# Substitutions in a minibinder against a bacterial HPr domain

The target was a bacterial HPr domain-containing protein. Its binding site combined a largely nonpolar helical surface with neighbouring loops.

Target sequence: MAEKRITIKNKSGLHARPAAIFVQVANKYDSEIIVKKGKLEINGKSIMGILMLAAGKGSQVTLKVDGEDAEKAMAELEQVLAGELEEK

Starting minibinder, 89 residues: QDDDDDDEDEDEEQEDLLILFRLLLQQLIKEVIKLKKNGGDKKTIKKTVAYTLYRIFDEFKDDAKDEDLKEEIDEIVKKYWKKILKILS

A model of the two together, with the target as the first chain:
Amino acid sequence: MAEKRITIKNKSGLHARPAAIFVQVANKYDSEIIVKKGKLEINGKSIMGILMLAAGKGSQVTLKVDGEDAEKAMAELEQVLAGELEEK
Amino acid sequence: QDDDDDDEDEDEEQEDLLILFRLLLQQLIKEVIKLKKNGGDKKTIKKTVAYTLYRIFDEFKDDAKDEDLKEEIDEIVKKYWKKILKILS
Repeated sequence: MAEKRITIKNKSGLHARPAAIFVQVANKYDSEIIVKKGKLEINGKSIMGILMLAAGKGSQVTLKVDGEDAEKAMAELEQVLAGELEEK
Repeated sequence: QDDDDDDEDEDEEQEDLLILFRLLLQQLIKEVIKLKKNGGDKKTIKKTVAYTLYRIFDEFKDDAKDEDLKEEIDEIVKKYWKKILKILS
């Protein structure tokens, strides 16, 4: 199980476009993926969950990944949250 | 002639935008079906989905640079909302 606290660096936060990419990437892996903000835990493979998290720029989320491909999943998902996408 | 070369660069970005938008809406549909199947409250699901659609719509419409694309996003949202309402009915 891998667990990491990540600061959201996308200018608009975890809005619909980065959220879609996160979910798409998350679904590539067999690992279980949980995203936590405060007391709220959501399934990282769920688009409704990710968007309900309402993680704005500078928010800290905890990414929990458990599975055989967890290290690869963590690395790629961390890149998505670090703002590897184009920002306006 | 207004030129296909200009359109070609913007078209690739705008086509990627629509692909991602449709993917998001398909993911949303799958989640709504799952929530209803698991006995979720229809009112709560409808409110959550409406909020989610609004956020998706607002962002993708902002990213669309061209009025025809904005109109296409509007039509897609209306179509998926109707589909969601049928699932929840």

One side of the site spanned target Leu14 to Asn27, and the other spanned target Lys45 to Met52. The binder faced them with helices 1 and 2. All structures and outcomes below were predicted computationally, and none was checked by experiment. Each variant was built on and compared with the template, the best design up to that point. Residues belong to the binder unless identified as the target's.

## The two binding helices

The Val49Arg/Phe60Leu variant was set against the starting template, and its predicted binding was inferior. In helix 2, Val49 had grazed target Met48 and Phe60 had rested on target Ala16. The variant could not be placed reliably, so the effects of the added charge and the lost ring remained unresolved.

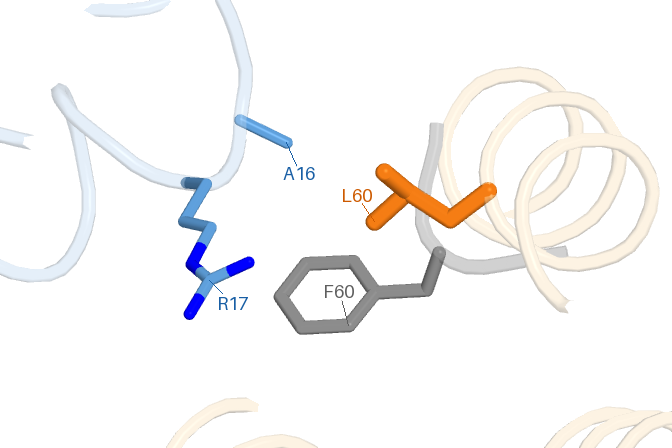
Phe60Leu near target Ala16 and Arg17, overlaid on the template pose, with the old side chain gray, the new orange and target residues blue. These views use one predicted model apiece and draw its polar contacts as dashes; some don't hold up in repeat predictions, and the text doesn't count them.

Relative to the template, Leu20Met/Ile56Leu/Glu59Arg made the modelled interaction weaker. Leu20 had contacted target Arg17, Ile56 had contacted target Leu51, and Glu59 had hydrogen-bonded to target His15 and the target Ala16 backbone. No dependable pose emerged, but a positive charge at 59 plausibly suited the surroundings of target Arg17 poorly.

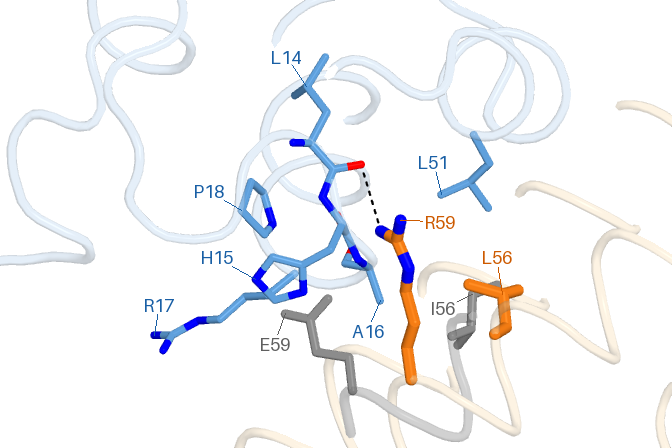
Glu59Arg and Ile56Leu near target His15, Ala16, Arg17 and Leu51.

With Leu24Ala/Lys30Arg/Glu59Asp, predicted binding improved greatly, and this variant became the template. Leu24 had packed against target Ala16, Ala20 and Ile47, whereas alanine only brushed the last two. Asp59 kept the backbone hydrogen bond but lost that to target His15, and position 30 made no steady contact. Gln27 and Glu31 gained hydrogen bonds to the backbones of target Ala20 and Met48, respectively, while Ile56 left target Leu51. Shorter side chains may have let the helices settle closer, although no substitution was isolated.

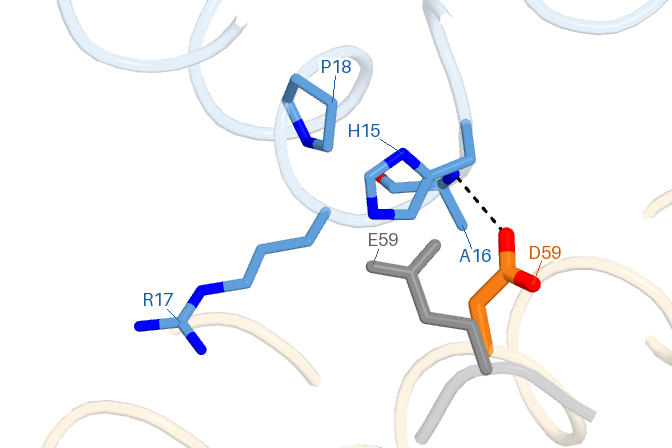
Glu59Asp beside target His15, Ala16, Arg17 and Pro18.

The Ala24Val/Leu28His/Asp59Pro variant looked like a far worse binder in the prediction and had no reliable pose. It enlarged position 24, made position 28 polar beside target Ile47 and Met48, and replaced a hydrogen-bonding acid with helix-disrupting proline. Any of these could have contributed.

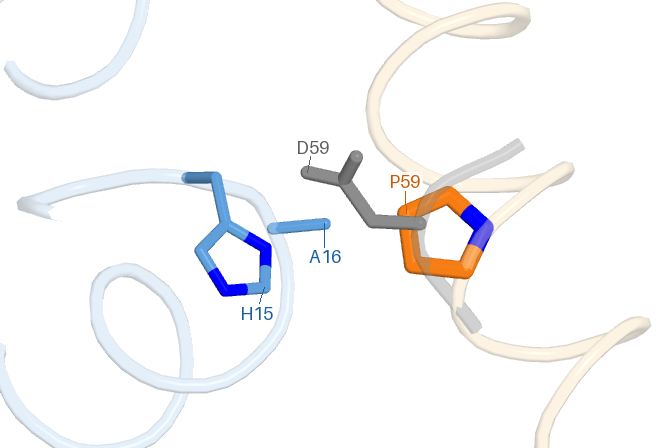
Asp59Pro beside target His15 and Ala16.

## Polar side chains facing the target backbone

For Gln27Ala, the predicted outcome was a large loss of affinity. Alanine retained contact with target Ile47 but gave up packing against target Val23 and the hydrogen bond to target Ala20. Asp59 also stopped packing against target His15. This helix 1 position apparently needed the reach or polarity of glutamine.

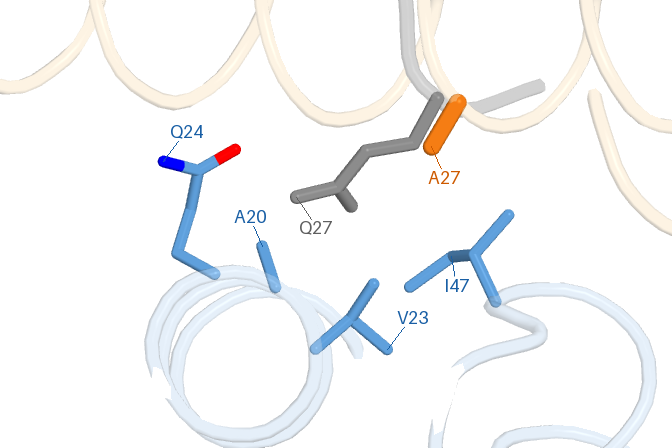
Gln27Ala among target Ala20, Val23, Gln24 and Ile47.

Gln27Phe/Val49Tyr/Thr52Tyr appeared highly detrimental to predicted binding. It removed the hydrogen-bonding amide at 27 and put large rings at two positions that had lain against target Met48. Crowding was plausible, but the pose was too uncertain to show it.

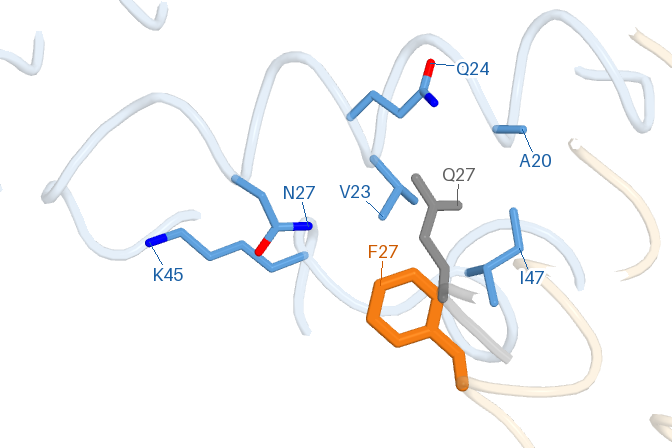
Gln27Phe near target Ala20, Val23, Asn27 and Ile47.

Set against the template, Asp59Met showed far inferior computed binding, with no trustworthy pose. Aspartate had lain against target His15 and bonded to the target Ala16 backbone. Exposed amides at the start of a helix favor a carboxylate, which probably explained why methionine was a poor replacement.

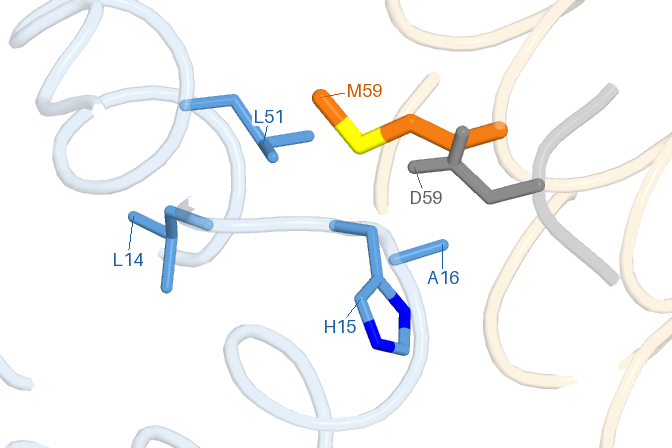
Asp59Met near target Leu14, His15, Ala16 and Leu51.

Glu31Tyr/Asp63Glu made the predicted interaction much weaker, and its geometry uncertain. Glu31 had hydrogen-bonded to target Ser46 and the backbone of target Ile47 and Met48, a network tyrosine was unlikely to reproduce. Asp63 had formed a salt bridge with target Arg17, and its replacement preserved the charge.

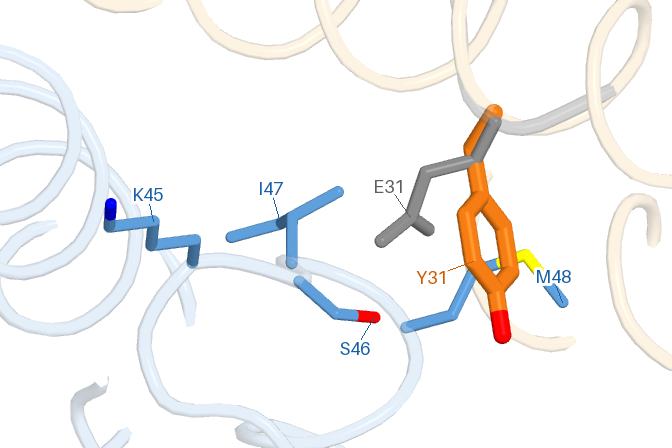
Glu31Tyr overlaid on the template pose near target Ser46, Ile47 and Met48.

## The middle of helix 1 and its neighbours

With Leu28Thr/Val49Ala, modelled binding improved, and both substitutions entered the template. Leu28 had packed against target Ile47 and Met48, and Val49 against the latter; their smaller replacements touched these only lightly. Leu20 gained contact with target Arg17, and Tyr51 with target Met52. Less bulk around target Met48 may have allowed a better overall fit.

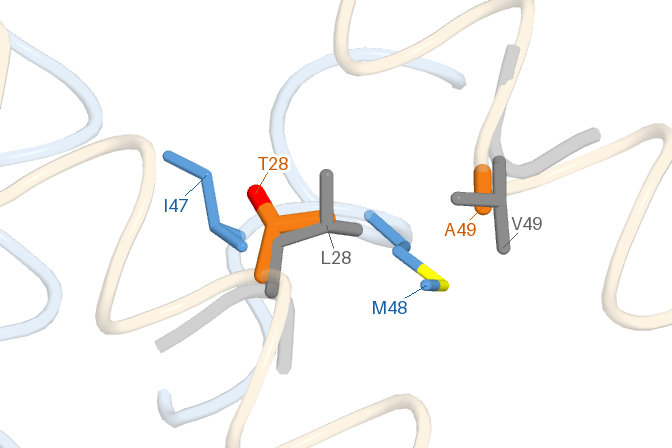
Leu28Thr and Val49Ala beside target Ile47 and Met48.

The Ala24Ile variant looked like a much poorer binder in the prediction. Where alanine had skimmed target Ala20, isoleucine pressed against target Ala20 and Ile47. Asp59 gained a hydrogen bond to target His15, but Leu20 and Leu23 lost contact with target Ile21 and Gln24, and Gln27 lost its backbone hydrogen bond. The extra bulk probably propped helix 1 away from the surface.

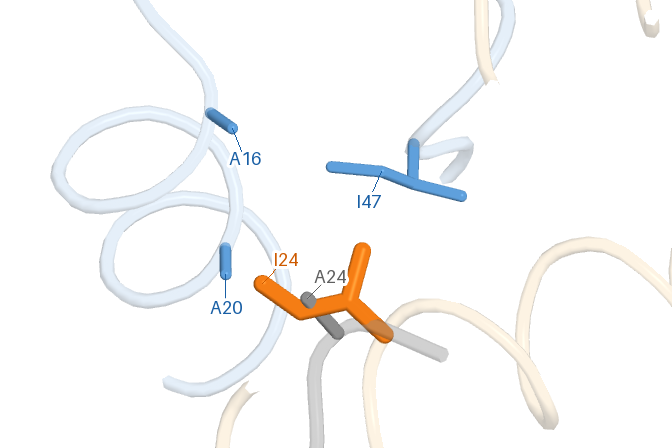
Ala24Ile among target Ala16, Ala20 and Ile47.

For Gln27Ser/Glu31Leu/Leu35Ile, a large loss of affinity was predicted, with no dependable pose. Gln27 and Glu31 had both bonded to the target backbone; serine had less reach, and leucine had no polar side-chain atoms. Leu35 had only grazed target Met48.

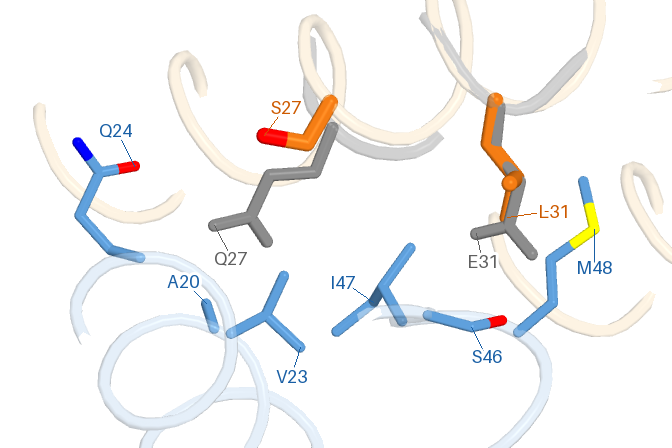
Gln27Ser and Glu31Leu overlaid on the template pose near target Ala20, Val23, Ser46 and Met48.

Leu23Asn/Ala24Phe appeared very harmful to computed binding, and the variant could not be placed with confidence. Leu23 had rested on target Gln24, and Ala24 had lightly touched target Ala20. A ring at 24 may have repeated the crowding inferred for isoleucine.

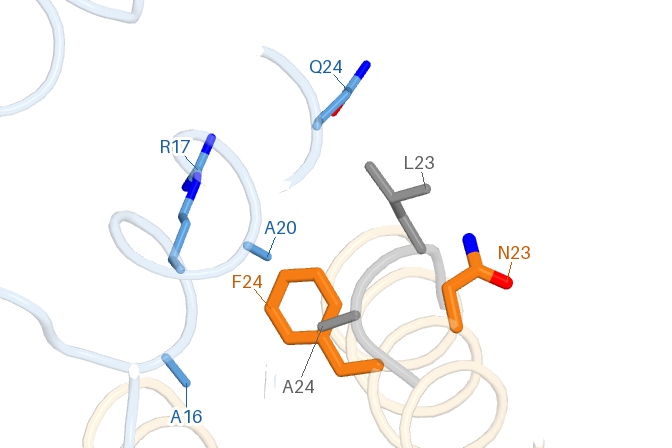
Ala24Phe and Leu23Asn near target Ala16, Arg17, Ala20 and Gln24.

The Gln27Asp/Glu31Leu/Phe60Leu variant was compared with the template, and its predicted binding was far inferior. It shortened position 27, removed the carboxylate facing target Ser46, and removed the ring lying against target Ala16 and Arg17. No reliable pose was available to help separate these effects.

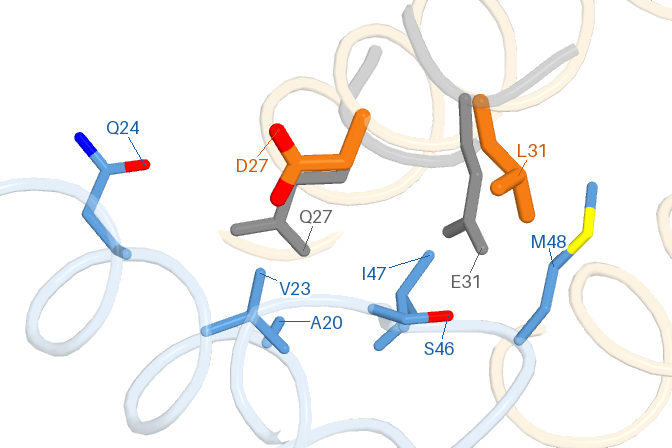
Gln27Asp and Glu31Leu overlaid on the template pose near target Ala20, Val23, Ser46 and Ile47.

Relative to the template, Leu23Phe made the modelled interaction stronger, and it was carried forward. The ring kept contact with target Gln24 and also reached target Val23, plausibly burying more nonpolar surface. Gln27 exchanged its hydrogen bond to target Ala20 for one to target Asn27. Leu20 shifted from target Arg17 to target Ala20, and Thr28 settled against target Met48.

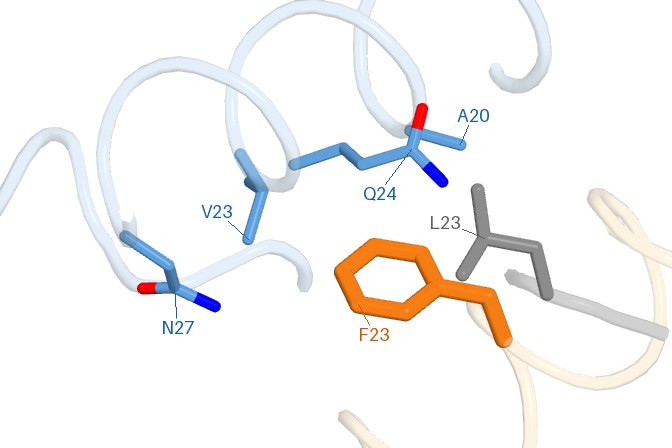
Leu23Phe beside target Ala20, Val23, Gln24 and Asn27.

## The flanks at target Arg17 and Ser46

With Leu20Asp/Glu31Asp, predicted binding deteriorated sharply. Asp31 preserved the network around target Ser46, while Asp20 traded packing against target Ala20 and Ile21 for a salt bridge to target Arg17. Tyr51 left target Leu51, and Asp59 lost a bond to the target Arg17 backbone. Lost packing may have outweighed the new charge pair, though a cost from the shorter acid at 31 remained possible.

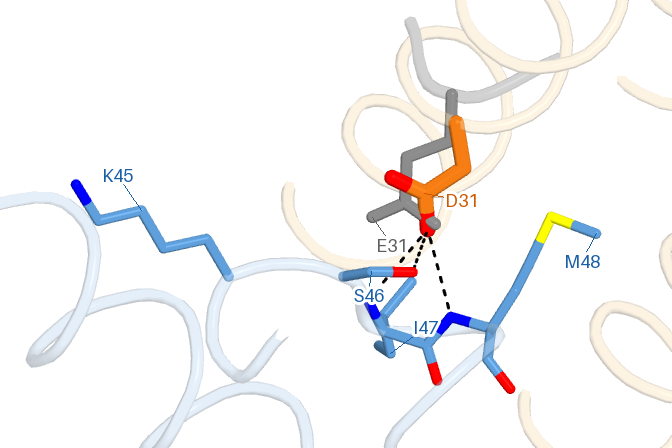
Glu31Asp beside target Lys45, Ser46, Ile47 and Met48.

The Asp16Pro/Leu20Asp/Asp63Glu variant looked like a far worse binder when modelled. Asp20 and Glu63 both paired with target Arg17, which Pro16 newly brushed. The nonpolar contacts of Leu20 disappeared again, and Tyr51 and Arg55 both disengaged from target Leu51.

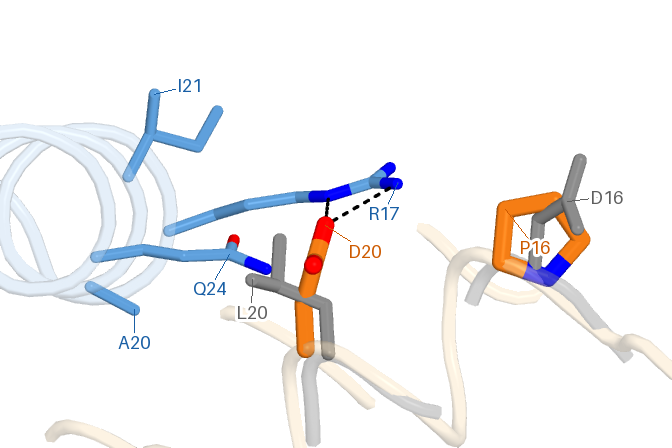
Leu20Asp and Asp16Pro near target Arg17, Ala20, Ile21 and Gln24.

For Asp63Glu alone, the predicted outcome was essentially unchanged affinity, and the template kept aspartate. The salt bridge to target Arg17 persisted, suggesting that either acid could reach it. Phe23 gained contact with target Ala20, while Asp59 lost hydrogen bonds to target His15 and Arg17.

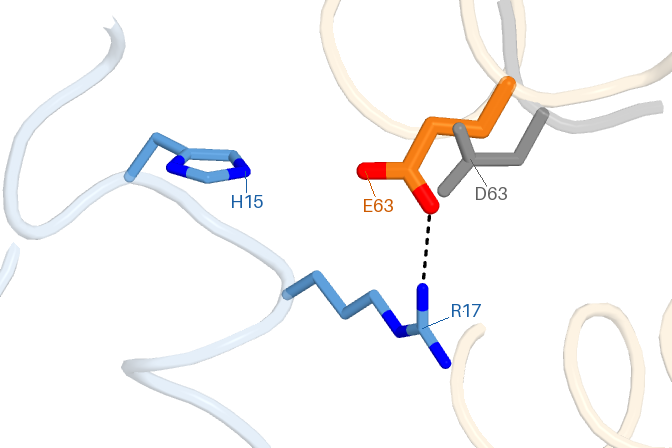
Asp63Glu near target His15 and Arg17.

Ile19Gly/Leu20Asp/Gln27Ala appeared strongly detrimental to predicted binding. Asp20 paired with target Arg17 and hydrogen-bonded to target Gln24, but Ala27 exchanged contacts with target Val23 and Asn27 for one with target Ile47. Packing against target Met48 and Met52 also thinned. Position 19 made no steady contact, although glycine may have destabilized helix 1.

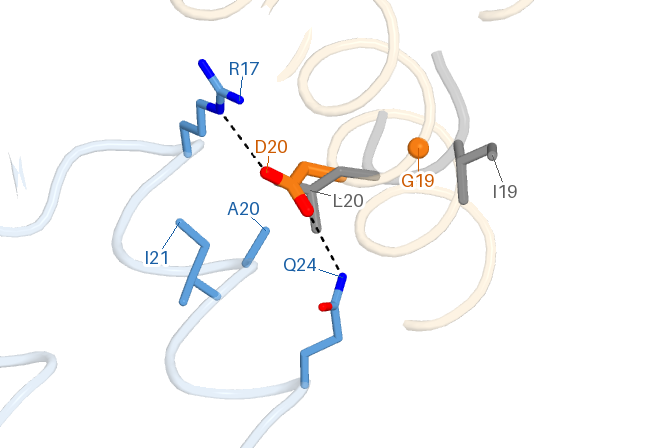
Leu20Asp and Ile19Gly near target Arg17, Ala20, Ile21 and Gln24.

## The whole interface

The best design carried Leu23Phe, Leu24Ala, Leu28Thr, Lys30Arg, Val49Ala and Glu59Asp. It was predicted to bind far better than the starting design, and its interface was modelled with confidence.

Final sequence: QDDDDDDEDEDEEQEDLLILFRFALQQTIREVIKLKKNGGDKKTIKKTAAYTLYRIFDDFKDDAKDEDLKEEIDEIVKKYWKKILKILS

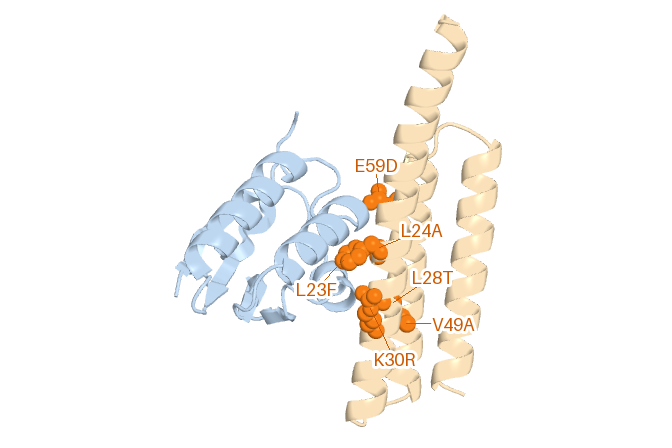
The final complex, with the target pale blue, the binder pale orange and side chains differing from the start as orange spheres.

The predictions favored acidic anchors on both sides of the site: Glu31 at target Ser46 and the adjoining backbone, Asp59 at target His15 and the following backbone, and either acid at 63 for target Arg17. They also favored nonpolar Leu20 against target Ala20 and Ile21, aromatic Phe23 over target Val23 and Gln24, and the long, polar Gln27 reaching target Asn27. Alanine suited position 24, and smaller residues at 28 and 49 helped as a pair. On helix 2, Thr48, Tyr51, Thr52 and Arg55 covered target Met48, Leu51 and Met52, while Phe60 covered target Ala16 and Arg17.

The predictions disfavored bulk at 24, truncation at 27 and loss of the acid at 59. Variants lacking an acid at 31, or carrying aspartate at 20 or leucine at 60, also consistently fared worse, although those substitutions were only examined alongside others.